The target is human probable carboxypeptidase X1 (CPXM1): TGCPPLGLESLRVSDSRLEASSSQSFGLGPHRGRLNIQSGLEDGDLYDGAWCAEEQDADPWFQVDAGHPTRFSGVITQGRNSVWRYDWVTSYKVQFSNDSRTWWGSRNHSSGMDAVFPANSDPETPVLNLLPEPQVARFIRLLPQTWLQGGAPCLRAEILAC

The starting nanobody, numbered sequentially rather than by an antibody scheme: EVQLLESGGGEVQPGGSLRLSCAASGFTFSHLAISWYRQAPGKQREWVSHIHVEGRTKYAESVKGRFTISRDNAKNTLYLQMSSLRAEDTAVYYCARHDYSRGYDYFDYWGQGTLVTVKP

Backbone model:
């Protein structure tokens, strides 16, 4: 461990550096995919506490642009903070890029295949996954692989980087 | 296929009680907030109550203290216990599944309703 948060939770990473493959609505966009972000408390609030991809998105991803070459070491995820519905990602892969065009994955050392990280099983409990090998890159993507049955891929995240 | 089926309506004297049920199928009931609405003749449909996924309940001011919403996730059933009924409670009562992703008052599935009549 030992690497500090990149700054999704703290807002050091601005909204303009967060991007996603799709979003169910503006109120579930990538700018809501920040660790510990909370839903609105009023029934009429049009935002919730997560990024959520569209249900029909066959290849969902959530992307963070660190703005410069950065040593990524870990990922922390939470499910969707919401009074309206439960949603969470249960597993994901991680990819890296220097130009947002050519991507390489975090590898599972023992299998030689792309690593699949166990993620969340409830809305709030943060789950930390250290990368098998830290990676130097500008961009990092989380790629949900499985999620709560009957729901959509939704997450909040923080990235650990040195 | 999503279905919401209300039952338990009927005629009752003022001050009486009724318990409405909404049987849900075709989705994971426990993962979603569910609401009761009602519509009196000649009026717009109005919100009555809802129960959030973690069990917190909310009520329209006109029914607070008289109506109790609950859910039984094992039976996929939403309930509305109504007491101290008044003539103004006469309406068709609906359960509805809220689609938060499209806005506050957007509901993607509704039941067909059950009629409650409070006799004069």
């Amino acid at each position: 461990t030992g690497c500090p948060p990149l700054g999704l939770e703290s807002l050091r990473v601005s909204d303009s550096r967060l991007e996603a493959s799709s979003s169910q609505s503006f109120g579930l966009g990538p700018h809501r995919g920040r660790l510990n972000i909370q839903s609105g408390l009023e029934d009429g609030d049009l935002y919730d506490g997560a990024w959520c991809a569209e249900e029909q998105d066959a290849d969902p991803w959530f992307q963070v642009d660190a703005g410069h070459p950065t040593r990524f070491s870990g990922v922390i995820t939470q499910g969707r903070n919401s009074v309206w519905r439960y949603d969470w990602v249960t597993s994901y892969k991680v990819q890296f890029s220097n130009d947002s065009r050519t991507w390489w994955g975090s590898r599972n050392h023992s299998s030689g295949m792309d690593a699949v990280f166990p993620a969340n099983s409830d809305p709030e409990t943060p789950v930390l996954n250290l990368l098998p090998e830290p990676q130097v890159a500008r961009f990092i993507r989380l790629l949900p692989q499985t999620w709560l049955q009957g729901g959509a891929p939704c997450l909040r995240a923080e990235i650990l980087a040195c | 296929e999503v279905q919401l089926l209300e039952s338990g309506g009927g005629e009752v004297q003022p001050g009486g009680s009724l318990r409405l049920s909404c049987a849900a199928s075709g989705f994971t009931f426990s993962h979603l907030a569910i609401s009761w609405y009602r519509q009196a003749p000649g009026k717009q449909r109005e919100w009555v109550s809802h129960i959030h996924v973690e069990g917190r309940t909310k009520y329209a001011e006109s029914v607070k203290g008289r109506f109790t919403i609950s859910r039984d996730n094992a039976k996929n059933t939403l309930y509305l216990q109504m007491s101290s009924l008044r003539a103004e409670d006469t309406a068709v009562y609906y359960c509805a599944r809220h689609d938060y992703s499209r806005g506050y008052d957007y509901f993607d599935y509704w039941g067909q309703g059950t009629l409650v009549t409070v006799k004069p």

All the structures and binding outcomes here are computed predictions, not measurements.

## Round 1: positions 32, 50 and 52

For the nanobody carrying Leu32→Asp, His50→Tyr and His52→Lys, predicted affinity stays about level with the starting design, which remains the template for further mutations.

In CDR1, Asp32 lies against target Arg85 as the leucine does and adds a salt bridge to it. In CDR2, Tyr50 preserves the histidine's hydrogen bond to target Asp43, while Lys52 gains a salt bridge to Asp43 and a hydrogen bond to the target's Leu41 backbone. However, the pose shifts, separating binder Val53 from target Arg85 and binder His98 from target Trp84. The gains and losses may simply cancel.

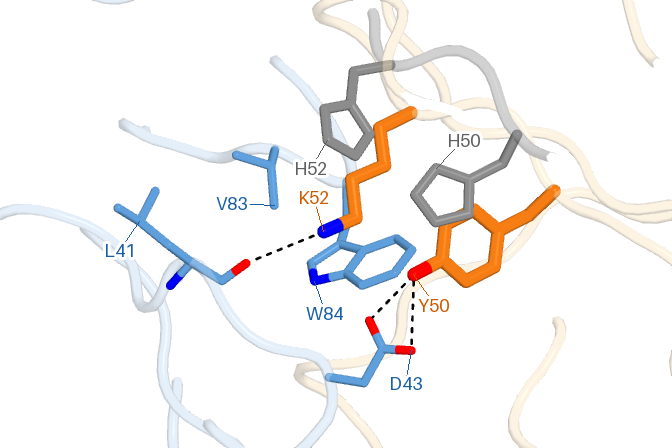
His52→Lys and His50→Tyr beside target Leu41, Asp43, Val83 and Trp84, with old side chains in gray, new ones in orange and target residues in blue. Throughout, dashed lines are the polar contacts of just the one model drawn; the description keeps to bonds found in a majority of the models.

## Round 2: positions 31 and 100

When it comes to His31→Trp with Tyr100→Thr, modelled binding gets worse, so neither is kept.

Trp31 in CDR1 makes the same contacts as histidine, with target Tyr86 and Leu148. The visible change is in CDR3, where Tyr100 hydrogen-bonds to the target's Tyr47 backbone and rests against Asp48 and Trp84. The much shorter threonine gives these up and touches target Arg80 and Arg85 instead. Losing the ring is a plausible cause, though the pairing leaves Trp31 under suspicion too.

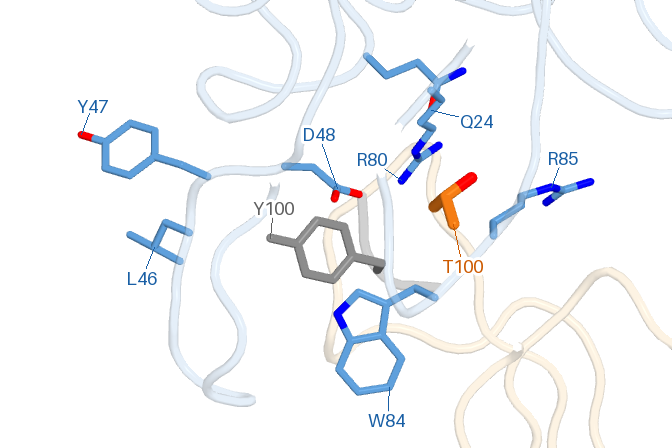
Tyr100→Thr among target residues including Tyr47, Asp48, Arg80, Trp84 and Arg85.

## Round 3: positions 50 and 98

After His50→Phe and His98→Lys, the computed affinity is lower, and the template stands.

Phe50 contacts target Val83 and Trp84 but has no polar group to replace the histidine's hydrogen bond to Asp43. Lys98 in CDR3 still leans on target Trp84. Depriving the carboxylate of a partner could explain the drop, although a flexible lysine may also serve less well than a ring at 98.

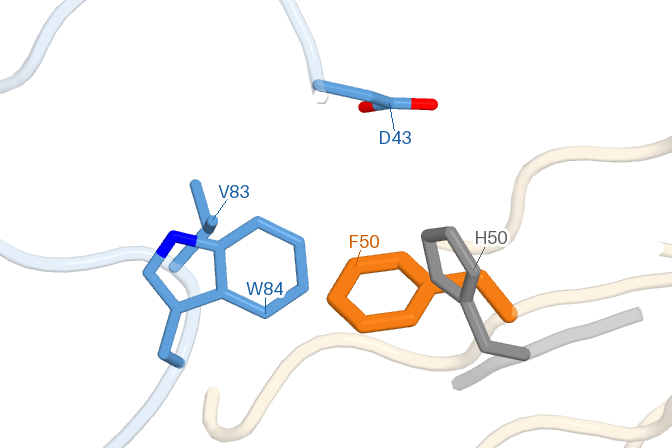
His50→Phe with target Asp43, Val83 and Trp84.

## Round 4: positions 32, 54 and 101

The prediction for Leu32→Phe, Glu54→Gly and Ser101→Pro places this variant above the template, and all three carry forward.

Phe32 keeps the contact with target Arg85, offering the kind of aromatic face that suits an arginine. Glu54 in CDR2 only grazes target Ser82, Val83 and Tyr86, and glycine just brushes Tyr86. In CDR3, Pro101 settles against target Gln24, which serine hardly reaches, and it may stiffen the loop. Binder His31 and His52 also pick up target Trp88 and Trp84, respectively, while some packing is lost at 50 and 53. No single mutation can take the credit.

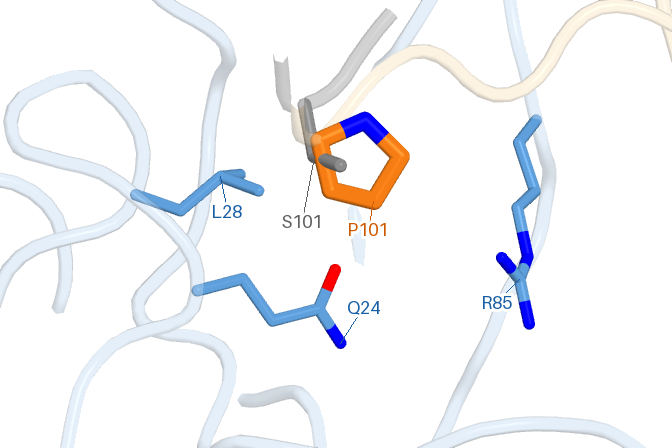
Ser101→Pro with target Gln24, Leu28 and Arg85.

## Round 5: position 52

In the modelled complex, His52→Leu is a slightly affinity-reducing change and is not kept.

Leucine covers target Val83 and Trp84 as histidine does, but cannot make the hydrogen bond that His52 forms with target Asp43 in this template. The pose moves, and binder His50 loses its own hold on Asp43 and Trp84. New contacts, including a salt bridge from binder Asp99 to target Arg85, may explain why the cost is small.

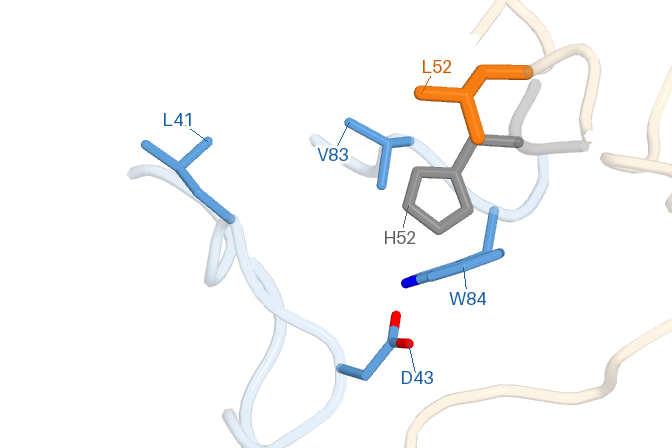
His52→Leu with target Leu41, Asp43, Val83 and Trp84.

## Round 6: positions 32, 54 and 101

Following Phe32→Pro, Gly54→Glu and Pro101→Ser, predicted binding is greatly reduced, so the template is unchanged.

The variant cannot be placed reliably on the target, which leaves no new contacts to interpret. It does, however, differ from the starting design only by having proline at 32, and that points to the proline. It removes the larger side chain that meets target Arg85, and it could distort the backbone between binder His31 and Ala33, which pair with the main chain of target Tyr86 and Trp84.

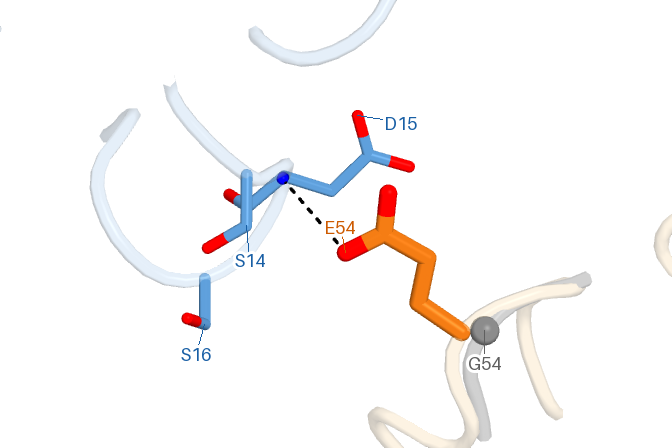
Gly54→Glu, with the template laid onto the variant's pose and target Ser14, Asp15 and Ser16 drawn.

## Round 7: positions 50 and 52

For the His50→Arg and His52→Tyr variant, expected affinity rises, making it the new template.

Arg50 turns the hydrogen bond with target Asp43 into a salt bridge and still lies against Trp84. Tyr52 does everything the histidine does, bonding to Asp43 while covering Val83 and Trp84. The pair seems well matched to a patch where an acid sits beside hydrophobic side chains, since each residue offers both a polar tip and a packing surface. Their separate contributions are unknown.

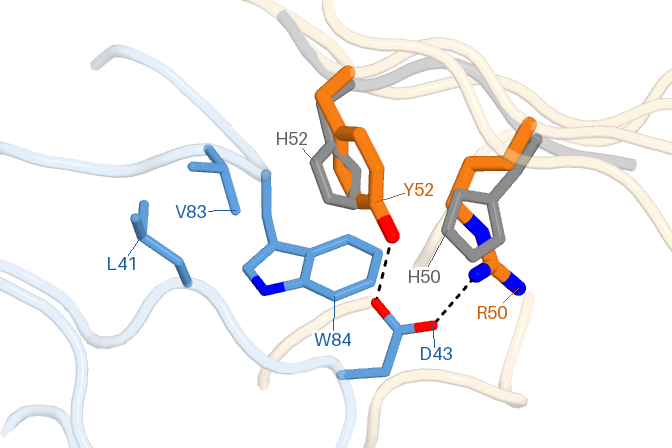
His52→Tyr and His50→Arg with target Leu41, Asp43, Val83 and Trp84.

## Round 8: positions 33 and 50

With Ala33→Gly and Arg50→His, computed binding gets much worse, and both are dropped.

No trustworthy pose emerges, so any explanation rests on the template. There, Ala33 in CDR1 both touches target Trp84 and hydrogen-bonds to its backbone. Glycine removes the methyl group and may loosen that stretch of chain, while histidine at 50 would give up the salt bridge to target Asp43. Earlier templates tolerate His50, which casts suspicion on the glycine, but none of them pairs it with Tyr52.

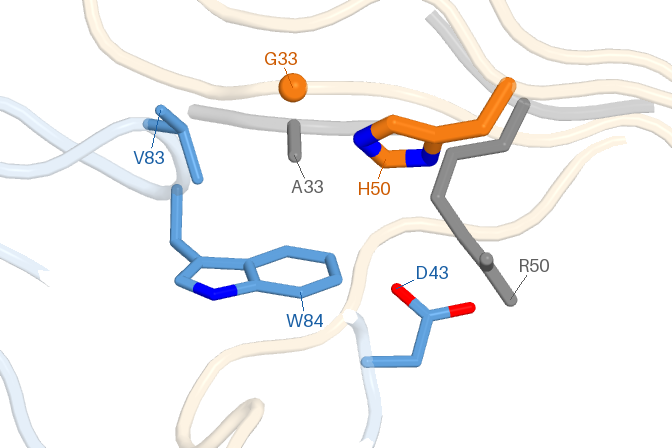
Ala33→Gly and Arg50→His with target Asp43, Val83 and Trp84.

## Round 9: glutamate at 53

After Val53→Glu, predicted affinity is far lower, so valine stays.

Val53 in CDR2 makes a main-chain hydrogen bond with target Val83 and nestles against Val83, Arg85 and Tyr86. Glutamate might look like a partner for that arginine, but the variant has no dependable pose. A reasonable guess is that this close-fitting spot cannot accommodate a longer, charged side chain that prefers to stay hydrated.

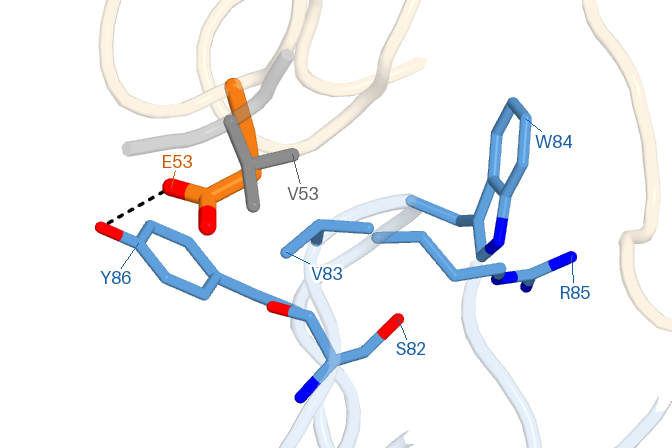
Val53→Glu beside the target stretch from Ser82 to Tyr86.

## Round 10: asparagine at 53

Modelling puts Val53→Asn roughly level with the template, which keeps its valine.

Asparagine retains the main-chain bond to target Val83 and the packing against Val83 and Tyr86. It adds a hydrogen bond to the target's Ser82 backbone but loses touch with Arg85. A small, neutral polar residue thus appears acceptable here, perhaps because the new bond offsets the lost packing.

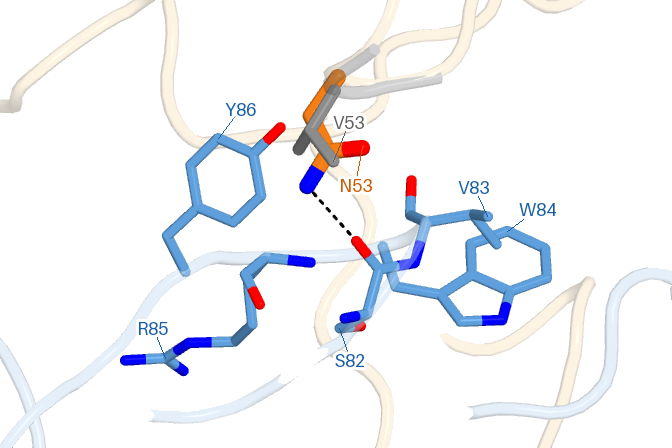
Val53→Asn with target Ser82, Val83, Trp84, Arg85 and Tyr86.

## Round 11: threonine at 53

In the predicted complex, Val53→Thr is a slightly affinity-enhancing change, and it joins the template.

Threonine has nearly the shape of valine, with a hydroxyl replacing one methyl. It keeps the main-chain pairing with target Val83 and adds hydrogen bonds to the backbone of Ser82 and Val83. It still sits against Val83 and Tyr86, trading Arg85 for Trp84, and binder Pro101 gains a contact with target Leu28. The small benefit probably comes from satisfying backbone groups without adding bulk.

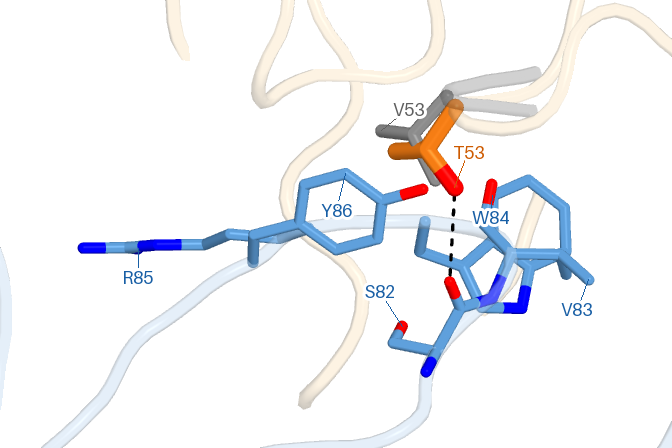
Val53→Thr beside target residues Ser82 through Tyr86.

## Round 12: positions 53 and 56

Following Thr53→Asn and Arg56→Leu, modelled binding is sharply reduced, and neither carries forward.

Asn53 loses the side-chain hydrogen bond to target Val83 but keeps the other contacts. Arg56 in CDR2 hydrogen-bonds to the target's Leu41 backbone, whereas leucine finds no lasting contact. This variant differs from that of round 10 only at 56, and that one is only slightly behind the present template. Most of the damage therefore appears to come from replacing the arginine.

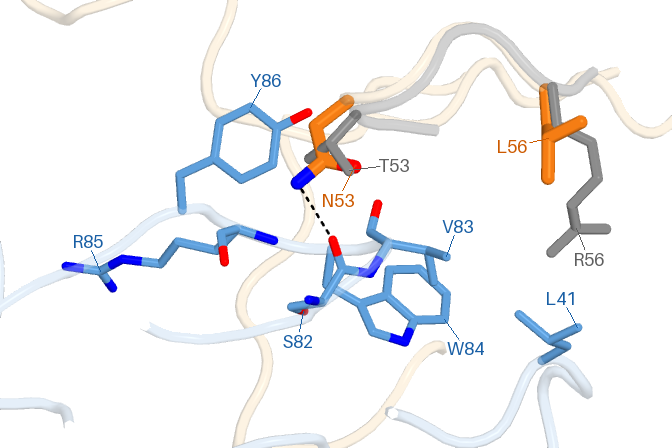
Thr53→Asn and Arg56→Leu with target Leu41 and Ser82 through Tyr86.

## Round 13: position 56

For the Arg56→Tyr variant, computed affinity falls, so arginine is retained.

Like leucine, tyrosine loses the bond to the target's Leu41 backbone and makes no stable contact in its place. Binder Thr53 gains contacts with target Arg85 and Tyr86, and binder Tyr104 with target Gly44, apparently without making up the difference. Both replacements suggest that this position needs arginine's long, flexible reach and its hydrogen-bond donors.

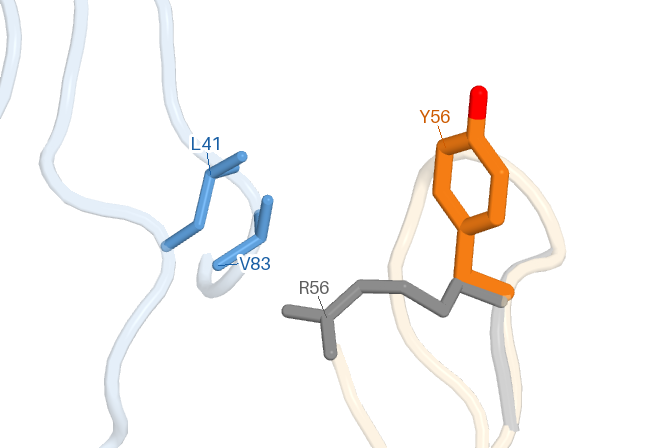
Arg56→Tyr with target Leu41 and Val83.

## Round 14: position 100

When it comes to Tyr100→Phe, predicted binding gets better, and the mutation is kept.

Removing the hydroxyl sacrifices the hydrogen bond to the target's Tyr47 backbone. The ring stays on target Asp48 and Trp84 and now also meets Gly27, Leu28, Leu46 and Tyr47, although binder Pro101 lets go of Leu28. The likely reading is that a plain aromatic ring fits this partly hydrophobic pocket more closely, and that the fit is worth more than the hydrogen bond.

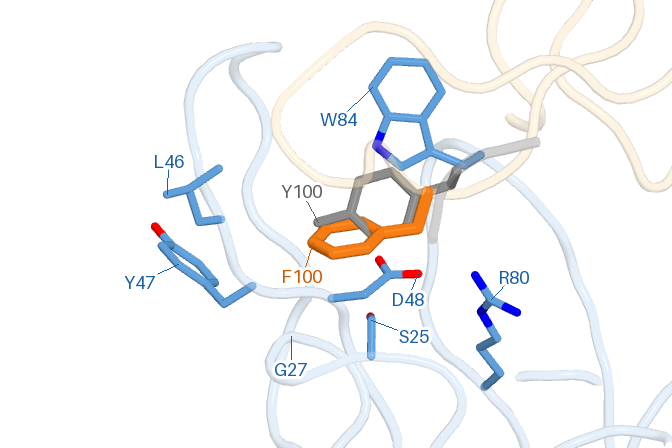
Tyr100→Phe among target residues including Gly27, Leu46, Tyr47, Asp48 and Trp84.

## The best design and what the target wants

The round 14 variant is the best overall, with far better predicted binding than the start. It carries Leu32→Phe, His50→Arg, His52→Tyr, Val53→Thr, Glu54→Gly, Tyr100→Phe and Ser101→Pro.

Its sequence: EVQLLESGGGEVQPGGSLRLSCAASGFTFSHFAISWYRQAPGKQREWVSRIYTGGRTKYAESVKGRFTISRDNAKNTLYLQMSSLRAEDTAVYYCARHDFPRGYDYFDYWGQGTLVTVKP

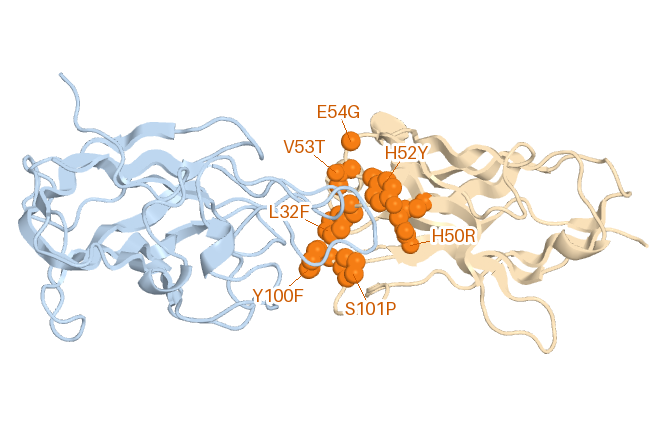
The whole final complex, with the target in pale blue, the binder in pale orange and side chains that differ from the start as orange spheres.

The predictions favor a binder that grips the target loop from Ser82 to Tyr86. Binder His31, Ala33 and Thr53 pair with its backbone, Phe32 lies against its Arg85, and residues from all three CDRs surround its Trp84. Position 53 does best with a compact, uncharged side chain, with threonine narrowly ahead.

Around target Asp43, they favor positive charges and hydrogen-bond donors, supplied by binder Arg50, Tyr52 and Lys58, with Arg56 reaching the nearby Leu41 backbone. In CDR3 they favor a nonpolar aromatic ring at 100, next to an Asp99 that forms salt bridges with target Arg80 and Arg85.

They argue against glutamate at 53, replacing Arg56 and, more mildly, leucine at 52. On the less direct evidence of combined mutations, they also disfavor proline at 32, glycine at 33, a nonpolar residue at 50 and a small one at 100.